# Antibody Fv variants against the dinitrogenase iron-molybdenum cofactor protein

The target was the dinitrogenase iron-molybdenum cofactor protein from Spirochaetota: MEQKKMKIAFPSNDRKHVEEHFGHAKEFVFCTLENGKVEATEYVTPPAHAPGVIPAFVHEQGASAIITGGMGGMAVDIFKGHGIDVILGATGTIEENLETFIKGDLESTGSVCDHSHDHG

The starting Fv, its heavy (HC) and light (LC) chains each numbered sequentially: VH: QVQLQESGPGLVKPSQTLSLTCSFSGFSVDEFFQLLGWIRQPSGKGLEWLAHINYDDYTYYNPSLKSRLTISKDTSKNQVSLKITSVTAADTAVYFCARLFRYFSEDTSWGQGTLVTVSS VL: DIQMTQSTSSLSASVGDRVTITCRASQSVVDYLNWYQQKPGKAVKLLIYWASSLQSGVPSRFSGSGSGTDYTLTISSLQQEDFATYFCQQNNRAPFTFGQGTKLEIK

In silico complex, binder last:
């Protein structure tokens, strides 16, 4: 009966809190979950911000999801194209967000790019 | 491989408690990230989500049903059950159990449904 | 609760037609929007998840689009087997509410 093993990406400037803007973070924290427990935590400096560069970087790290405060609609579409789930509106600590994620209850909130610029 | 099968009484008298059971095969009721739940459909009407339960027995109930619902999970039998107290004719519906996911929506699975009629 | 509205309850079309079915949420569901197909006596079938992702085994004539509060299911060239009722559902926040359904009938 089996566990899902997956890696979750968080933008962070202090390795503890989820950042408001995924494209402005100084680091990404990657948490590998196995059997509902954090098996590993990695801290990786992202490449310089440019269109599509950070989503490709997160994909190359093997992440299945990204949890962040905000993201533009174009970036959401690029993450979805990589098969990476996007959860928006996250605040507080990485640990708090992981606990809610494991329960299956982490709601996506916050803003995407305004409707006039969302090309879906 | 994945199968969900509802079992219910068919006919229930008003004011009684309706009890439903869903048996699962191909996965465990204790798997992470999944939400096991109940949805109903009155004849000629839309689908109404009722309740769900996760691996850690965290439950959520549709607030519109005012606590007439109890969902429970039996790991040893690999089953989830729903009780609805004080039933009326408005509770007549086809009842579906479902394996739902907040994040991995493509893994969603539904039972075939079971009709419950509330009639004197 | 997040209310899901399908403004068209019934739609008539012919085999070969392009059909669109719309769904509106009372607040943004941030692309956590699924489309289901239901035929009488059959299990409910997931077609589209995450607003635009096609479920495995679903024909490519089905597609989903939209964002925020406004979502669309498109069938590009109707087949005989596509006449059914179609429901949208949000899975961003419980309760995971459904639209009223749109019944697609033969013209």
């Amino acid at each position: 009966m089996e566990q899902k093993k997956m890696k979750i990406a968080f933008p962070s400037n202090d390795r503890k809190h989820v950042e408001e803007h995924f494209g402005h973070a100084k680091e990404f924290v990657f948490c590998t979950l196995e059997n509902g427990k954090v098996e590993a935590t990695e801290y990786v400096t992202p490449p310089a911000h440019a269109p599509g560069v950070i989503p490709a970087f997160v994909h190359e790290q093997g992440a299945s999801a990204i949890i962040t405060g905000g993201m533009g609609g174009m970036a959401v579409d690029i993450f979805k194209g990589h098969g990476i789930d996007v959860i928006l509106g996250a605040t507080g600590t990485i640990e708090e967000n992981l606990e809610t994620f494991i329960k299956g209850d982490l709601e996506s909130t916050g803003s995407v790019c305004d409707h006039s610029h969302d090309h879906g | 491989q994945v199968q969900l099968q509802e079992s219910g009484p068919g006919l229930v008298k008003p004011s009684q408690t309706l009890s439903l059971t869903c048996s699962f095969s191909g996965f465990s009721v204790d798997e992470f990230f999944q939400l096991l739940g109940w949805i109903r459909q009155p004849s000629g009407k839309g689908l109404e989500w009722l309740a769900h339960i996760n691996y850690d027995d965290y439950t959520y109930y549709n607030p519109s049903l005012k606590s007439r619902l109890t969902i429970s999970k039996d790991t040893s039998k690999n089953q989830v059950s729903l009780k609805i107290t004080s039933v009326t004719a408005a509770d007549t519906a086809v009842y579906f159990c479902a394996r739902l996911f907040r994040y991995f929506s493509e893994d969603t699975s539904w039972g075939q449904g079971t009709l419950v009629t509330v009639s004197s | 609760d997040i209310q899901m509205t399908q403004s068209t309850s019934s739609l008539s079309a012919s085999v070969g037609d392009r059909v669109t079915i719309t769904c509106r949420a009372s607040q943004s569901v941030v692309d956590y929007l699924n489309w289901y197909q239901q035929k009488p006596g059959k299990a409910v079938k997931l077609l589209i998840y995450w607003a635009s992702s096609l479920q495995s085994g679903v024909p490519s004539r089905f597609s989903g689009s939209g964002s925020g509060t406004d979502y669309t299911l498109t069938i590009s060239s109707l087949q005989q087997e596509d006449f059914a009722t179609y429901f949208c559902q949000q899975n961003n926040r419980a309760p995971f509410t459904f639209g009223q359904g749109t019944k697609l009938e033969i013209k």

All structures and binding effects were computed, not measured.

Candidate 1. With tyrosine in place of LC Asn92, the Fv was predicted to bind worse than its parent sequence, the starting design. The asparagine had touched target Glu107 and Ser108, hydrogen-bonding to the latter's backbone. The variant could not be placed reliably, but a bulky ring probably could not reproduce that bond.

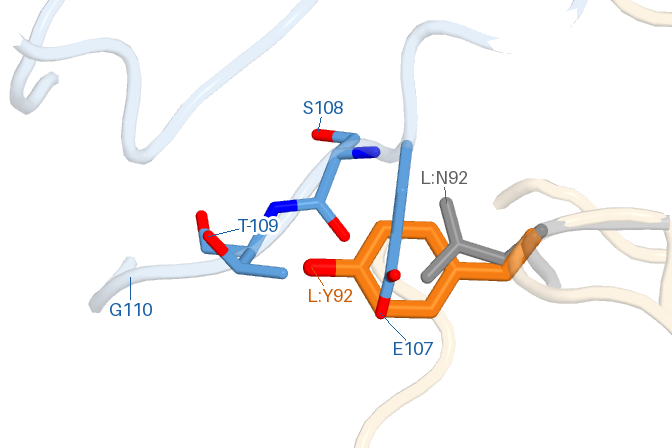
Tyrosine (orange) in place of LC Asn92 (gray), overlaid on the parent pose beside target Glu107 and Ser108 (blue). Each close-up shows one of several predicted models, with close polar atoms joined by dashes; the description keeps to bonds found in a majority of the models.

Candidate 2. With isoleucine in place of LC Val30 and lysine in place of LC Arg93, modeling suggested a loss of affinity. The valine had rested against target Ser108, and the arginine had formed a salt bridge with target Glu107. Both swaps were conservative, yet no dependable pose emerged, and neither could be blamed alone.

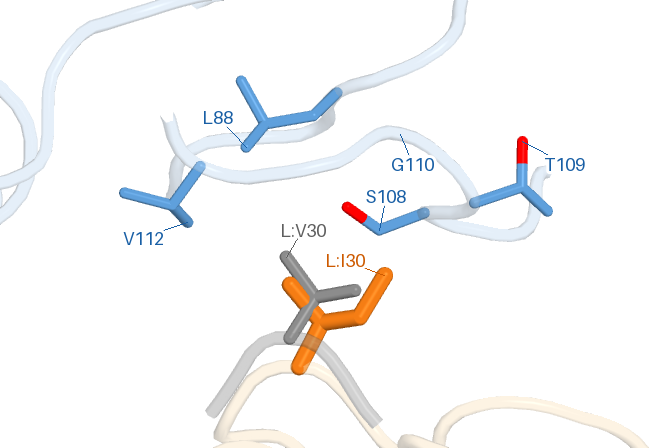
Isoleucine in place of LC Val30, near target Ser108 and Thr109.

Candidate 3. Lysine in place of HC Glu31 was predicted to make a poorer binder than the parent sequence. The glutamate had only grazed target Met1 and Glu2, and the variant's placement was uncertain, so the contacts did not explain the cost of reversing this charge.

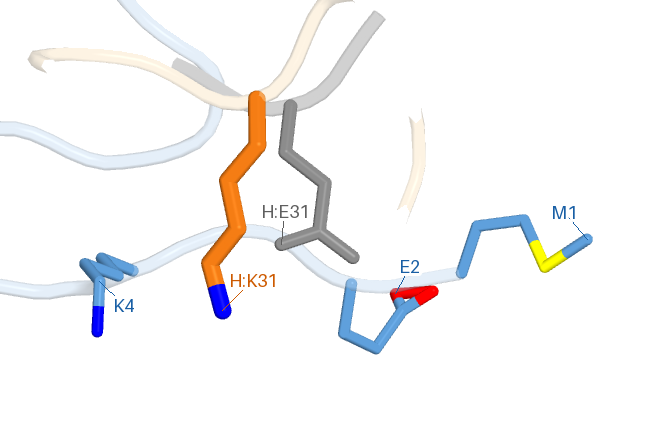
Lysine in place of HC Glu31, overlaid on the parent pose near target Met1, Glu2 and Lys4.

Candidate 4. Aspartate in place of LC Tyr32, with methionine in place of LC Asn92, gave weaker computed binding. The tyrosine had hydrogen-bonded to target Asp85 and the Val86 backbone. No clear pose resulted, but aspartate may have repelled target Asp85, and methionine lacked the amide that had bonded to target Ser108.

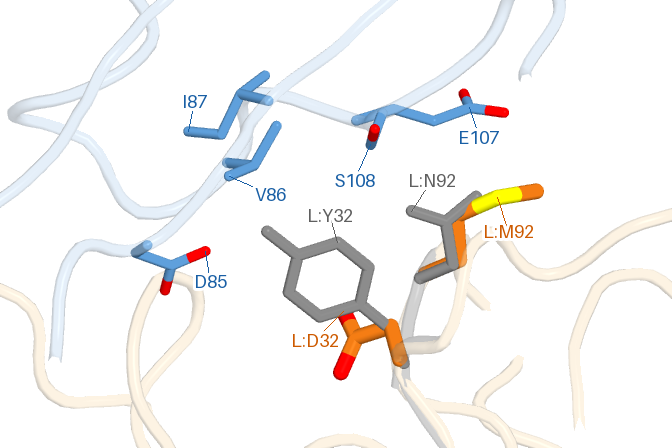
Aspartate and methionine in place of LC Tyr32 and Asn92, overlaid on the parent pose near target Asp85 and Ser108.

Candidate 5. The variant with glutamine in place of HC Asn54 and alanine in place of HC Tyr103 underperformed the parent sequence in predicted binding. The asparagine had merely brushed target Lys103, whereas the tyrosine had lain against target Ile87, Phe101 and Gly104 and hydrogen-bonded to the Phe101 and Leu106 backbones. Losing the ring seemed the likelier cause, though the swaps came together and left the pose unresolved.

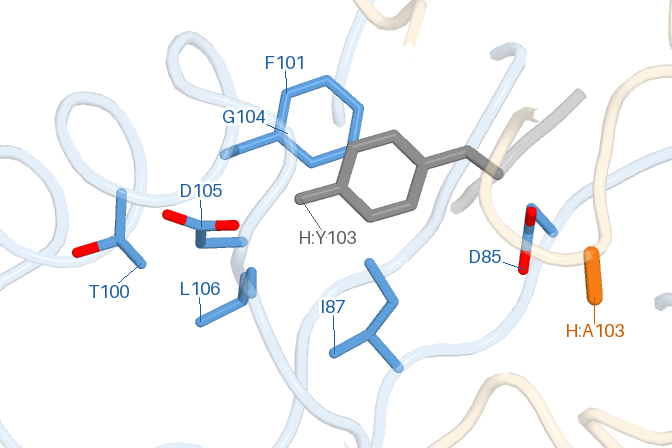
Alanine in place of HC Tyr103, overlaid on the parent pose among target Ile87, Phe101 and Leu106.

Candidate 6. Leucine in place of HC Tyr103 performed worse than the parent sequence in the calculations. There was again no trustworthy pose. This single swap suggested that hydrophobicity was not enough: the site probably needed tyrosine's flat ring, its hydroxyl, or both.

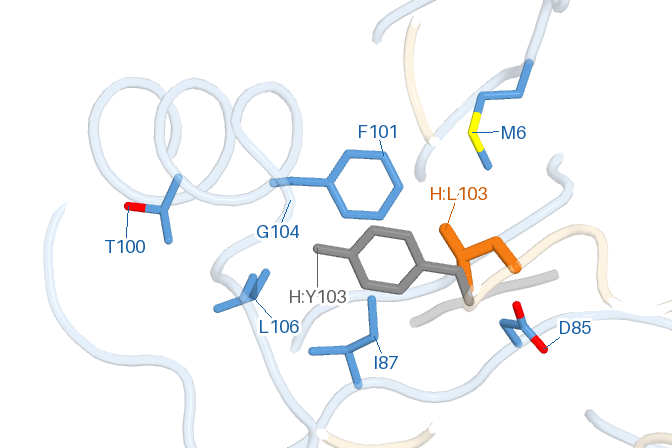
Leucine in place of HC Tyr103, among target Ile87, Phe101 and Leu106.

Candidate 7. With isoleucine in place of HC Phe33 and glutamate in place of HC Tyr58, the Fv was predicted to bind far better, and became the parent sequence. Isoleucine kept the contacts with target Phe101 and Ile102, exchanged target Lys4 for Met6, and added a backbone-to-backbone hydrogen bond with Ile102. Where the tyrosine had made no lasting contact, glutamate formed a salt bridge with target Lys103, despite the like charge of target Asp105 nearby.

Elsewhere, HC Leu35 and Arg102 gained contacts with target Gly104, while HC Asp107 lost its salt bridge to target Lys4 and LC Tyr32 its bond to target Asp85. The Fv had apparently reseated itself, and neither swap could take sole credit.

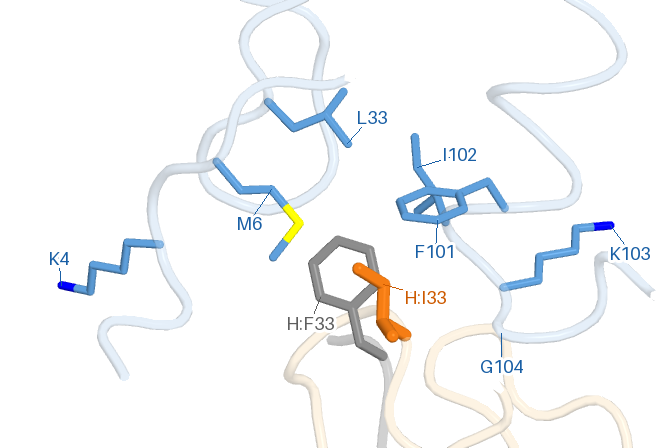
Isoleucine in place of HC Phe33, beside target Met6, Phe101 and Ile102.

Candidate 8. With leucine in place of HC Tyr55, modeling suggested about the same affinity, and the parent sequence stood. Tyrosine had touched target Ile102 and Lys103; leucine reached only Lys103. HC Glu58 lost its packing against that lysine while HC Asp107 regained its bridge to target Lys4, changes that may have offset each other.

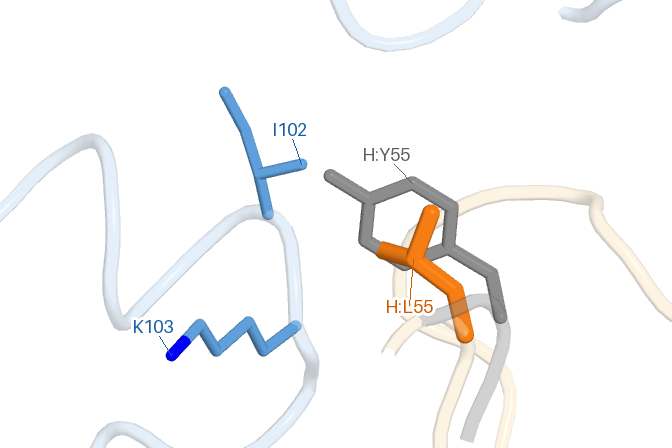
Leucine in place of HC Tyr55, beside target Ile102 and Lys103.

Candidate 9. Glutamine in place of HC Ile33 was predicted to make a far poorer binder, so isoleucine stayed. Glutamine still touched target Phe101 and hydrogen-bonded to its backbone, but lost target Met6 and Ile102. Contacts elsewhere with target Gln3, Lys103 and Gly104 also fell away. A polar amide seemed ill suited to this hydrophobic patch.

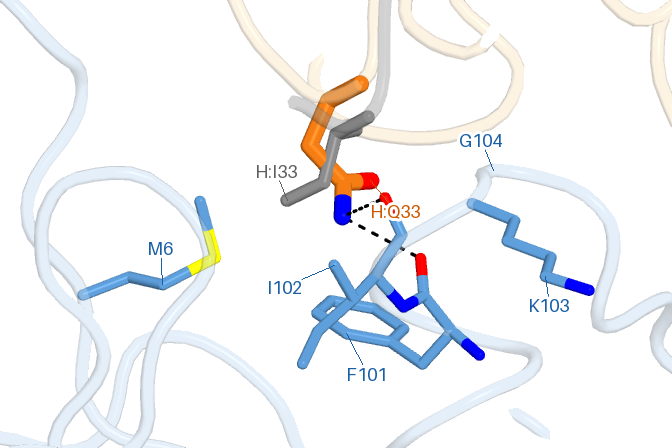
Glutamine in place of HC Ile33, beside target Met6, Phe101 and Ile102.

Candidate 10. Asparagine in place of HC Asp107 gave tighter computed binding and was carried forward. The aspartate had lacked a stable partner in the parent sequence, whereas asparagine lay against target Met1. Shedding an unpaired charge may have mattered as much as that contact.

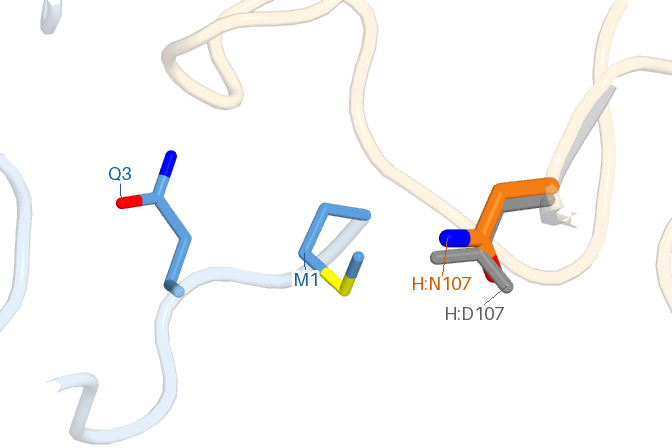
Asparagine in place of HC Asp107, near target Met1 and Gln3.

Candidate 11. The variant with alanine in place of LC Arg93 roughly paralleled the parent sequence in predicted binding, and was not kept. Alanine gave up the salt bridge to target Glu107 and scarcely reached that residue, suggesting that the pairing contributed little in this background.

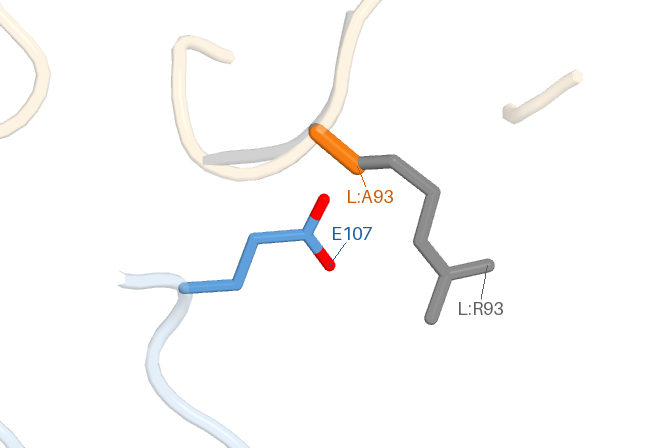
Alanine in place of LC Arg93, near target Glu107.

Candidate 12. Arginine in place of LC Tyr32 performed better in the calculations and entered the parent sequence. It kept the hydrogen bond to the target Val86 backbone and traded contact with target Ser108 for a salt bridge to Asp85. That charge pairing apparently outweighed losses elsewhere, including HC Asn107's contact with target Met1. It also fitted the setback with aspartate here in candidate 4, although that involved two swaps.

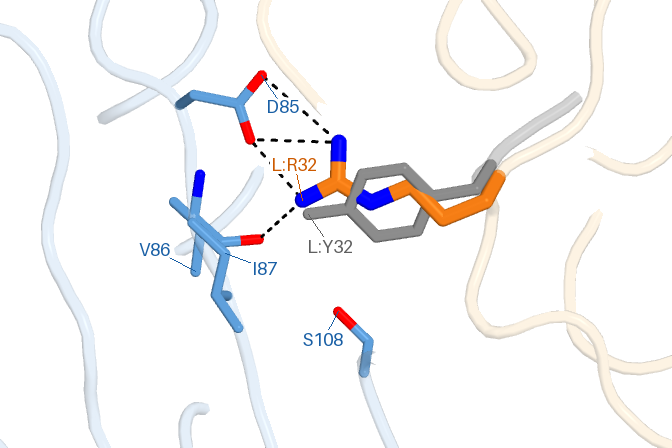
Arginine in place of LC Tyr32, beside target Asp85 and Val86.

Candidate 13. With aspartate in place of HC Glu31 and asparagine in place of LC Ser53, the Fv was predicted to bind about equally well, and neither swap was kept. Both preserved the local chemistry: the shorter acid still met target Gln3, and asparagine, like serine, only skimmed target Lys80.

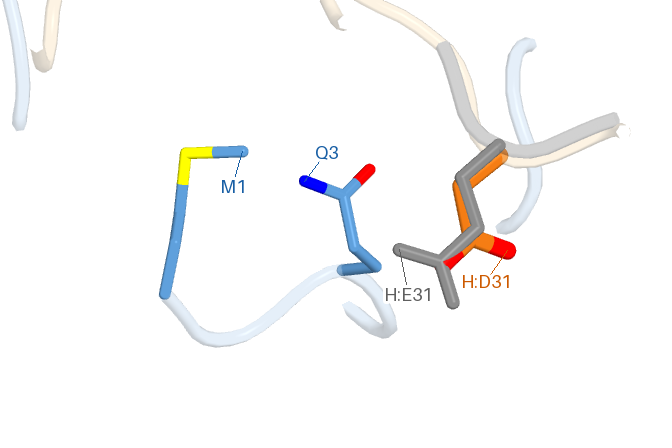
Aspartate in place of HC Glu31, near target Met1 and Gln3.

Candidate 14. With leucine in place of HC Phe27 and tyrosine in place of HC Arg102, modeling suggested a large loss of affinity. The phenylalanine had hardly reached target Met1, but the arginine had formed salt bridges with target Asp105 and Glu107 and bonded to the Gly104 backbone. Removing its charge was the likelier cause, though paired swaps and an uncertain pose left this unproven.

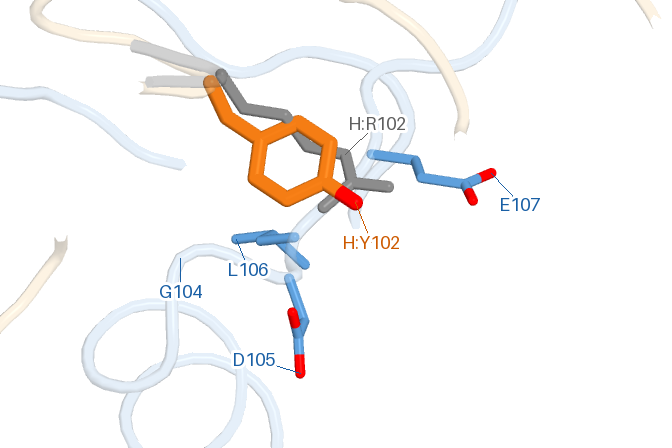
Tyrosine in place of HC Arg102, overlaid on the parent pose beside target Gly104, Asp105 and Glu107.

The best design overall was candidate 12, carrying HC Ile33, Glu58 and Asn107 with LC Arg32: VH: QVQLQESGPGLVKPSQTLSLTCSFSGFSVDEFIQLLGWIRQPSGKGLEWLAHINYDDETYYNPSLKSRLTISKDTSKNQVSLKITSVTAADTAVYFCARLFRYFSENTSWGQGTLVTVSS VL: DIQMTQSTSSLSASVGDRVTITCRASQSVVDRLNWYQQKPGKAVKLLIYWASSLQSGVPSRFSGSGSGTDYTLTISSLQQEDFATYFCQQNNRAPFTFGQGTKLEIK

It was predicted to bind far better than the start, through a confidently modeled interface.

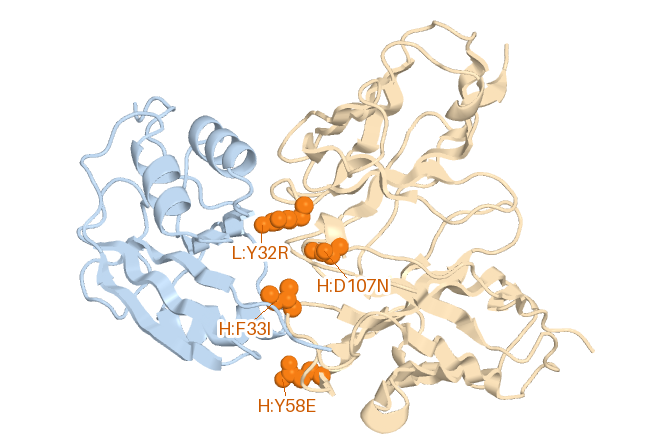
The final complex, with the target pale blue, the Fv pale orange and the swapped side chains as orange spheres.

The predictions favored a binder that gripped the target from Phe101 to Ser108 and paired with Asp85. That meant a branched hydrophobic residue at HC 33 against target Met6, Phe101 and Ile102, tyrosine at HC 103 for packing and hydrogen bonds, and arginine at LC 32 opposite target Asp85. Small neutral amides suited LC 92 and HC 107. Paired swaps gave less certain support to glutamate at HC 58 beside target Lys103, and to arginine at HC 102 beside target Asp105 and Glu107. HC 55 and LC 93 tolerated smaller side chains. The models argued against glutamine at HC 33, aliphatic residues at HC 103, a bulky ring at LC 92, lysine at HC 31 and, more tentatively, an acid at LC 32.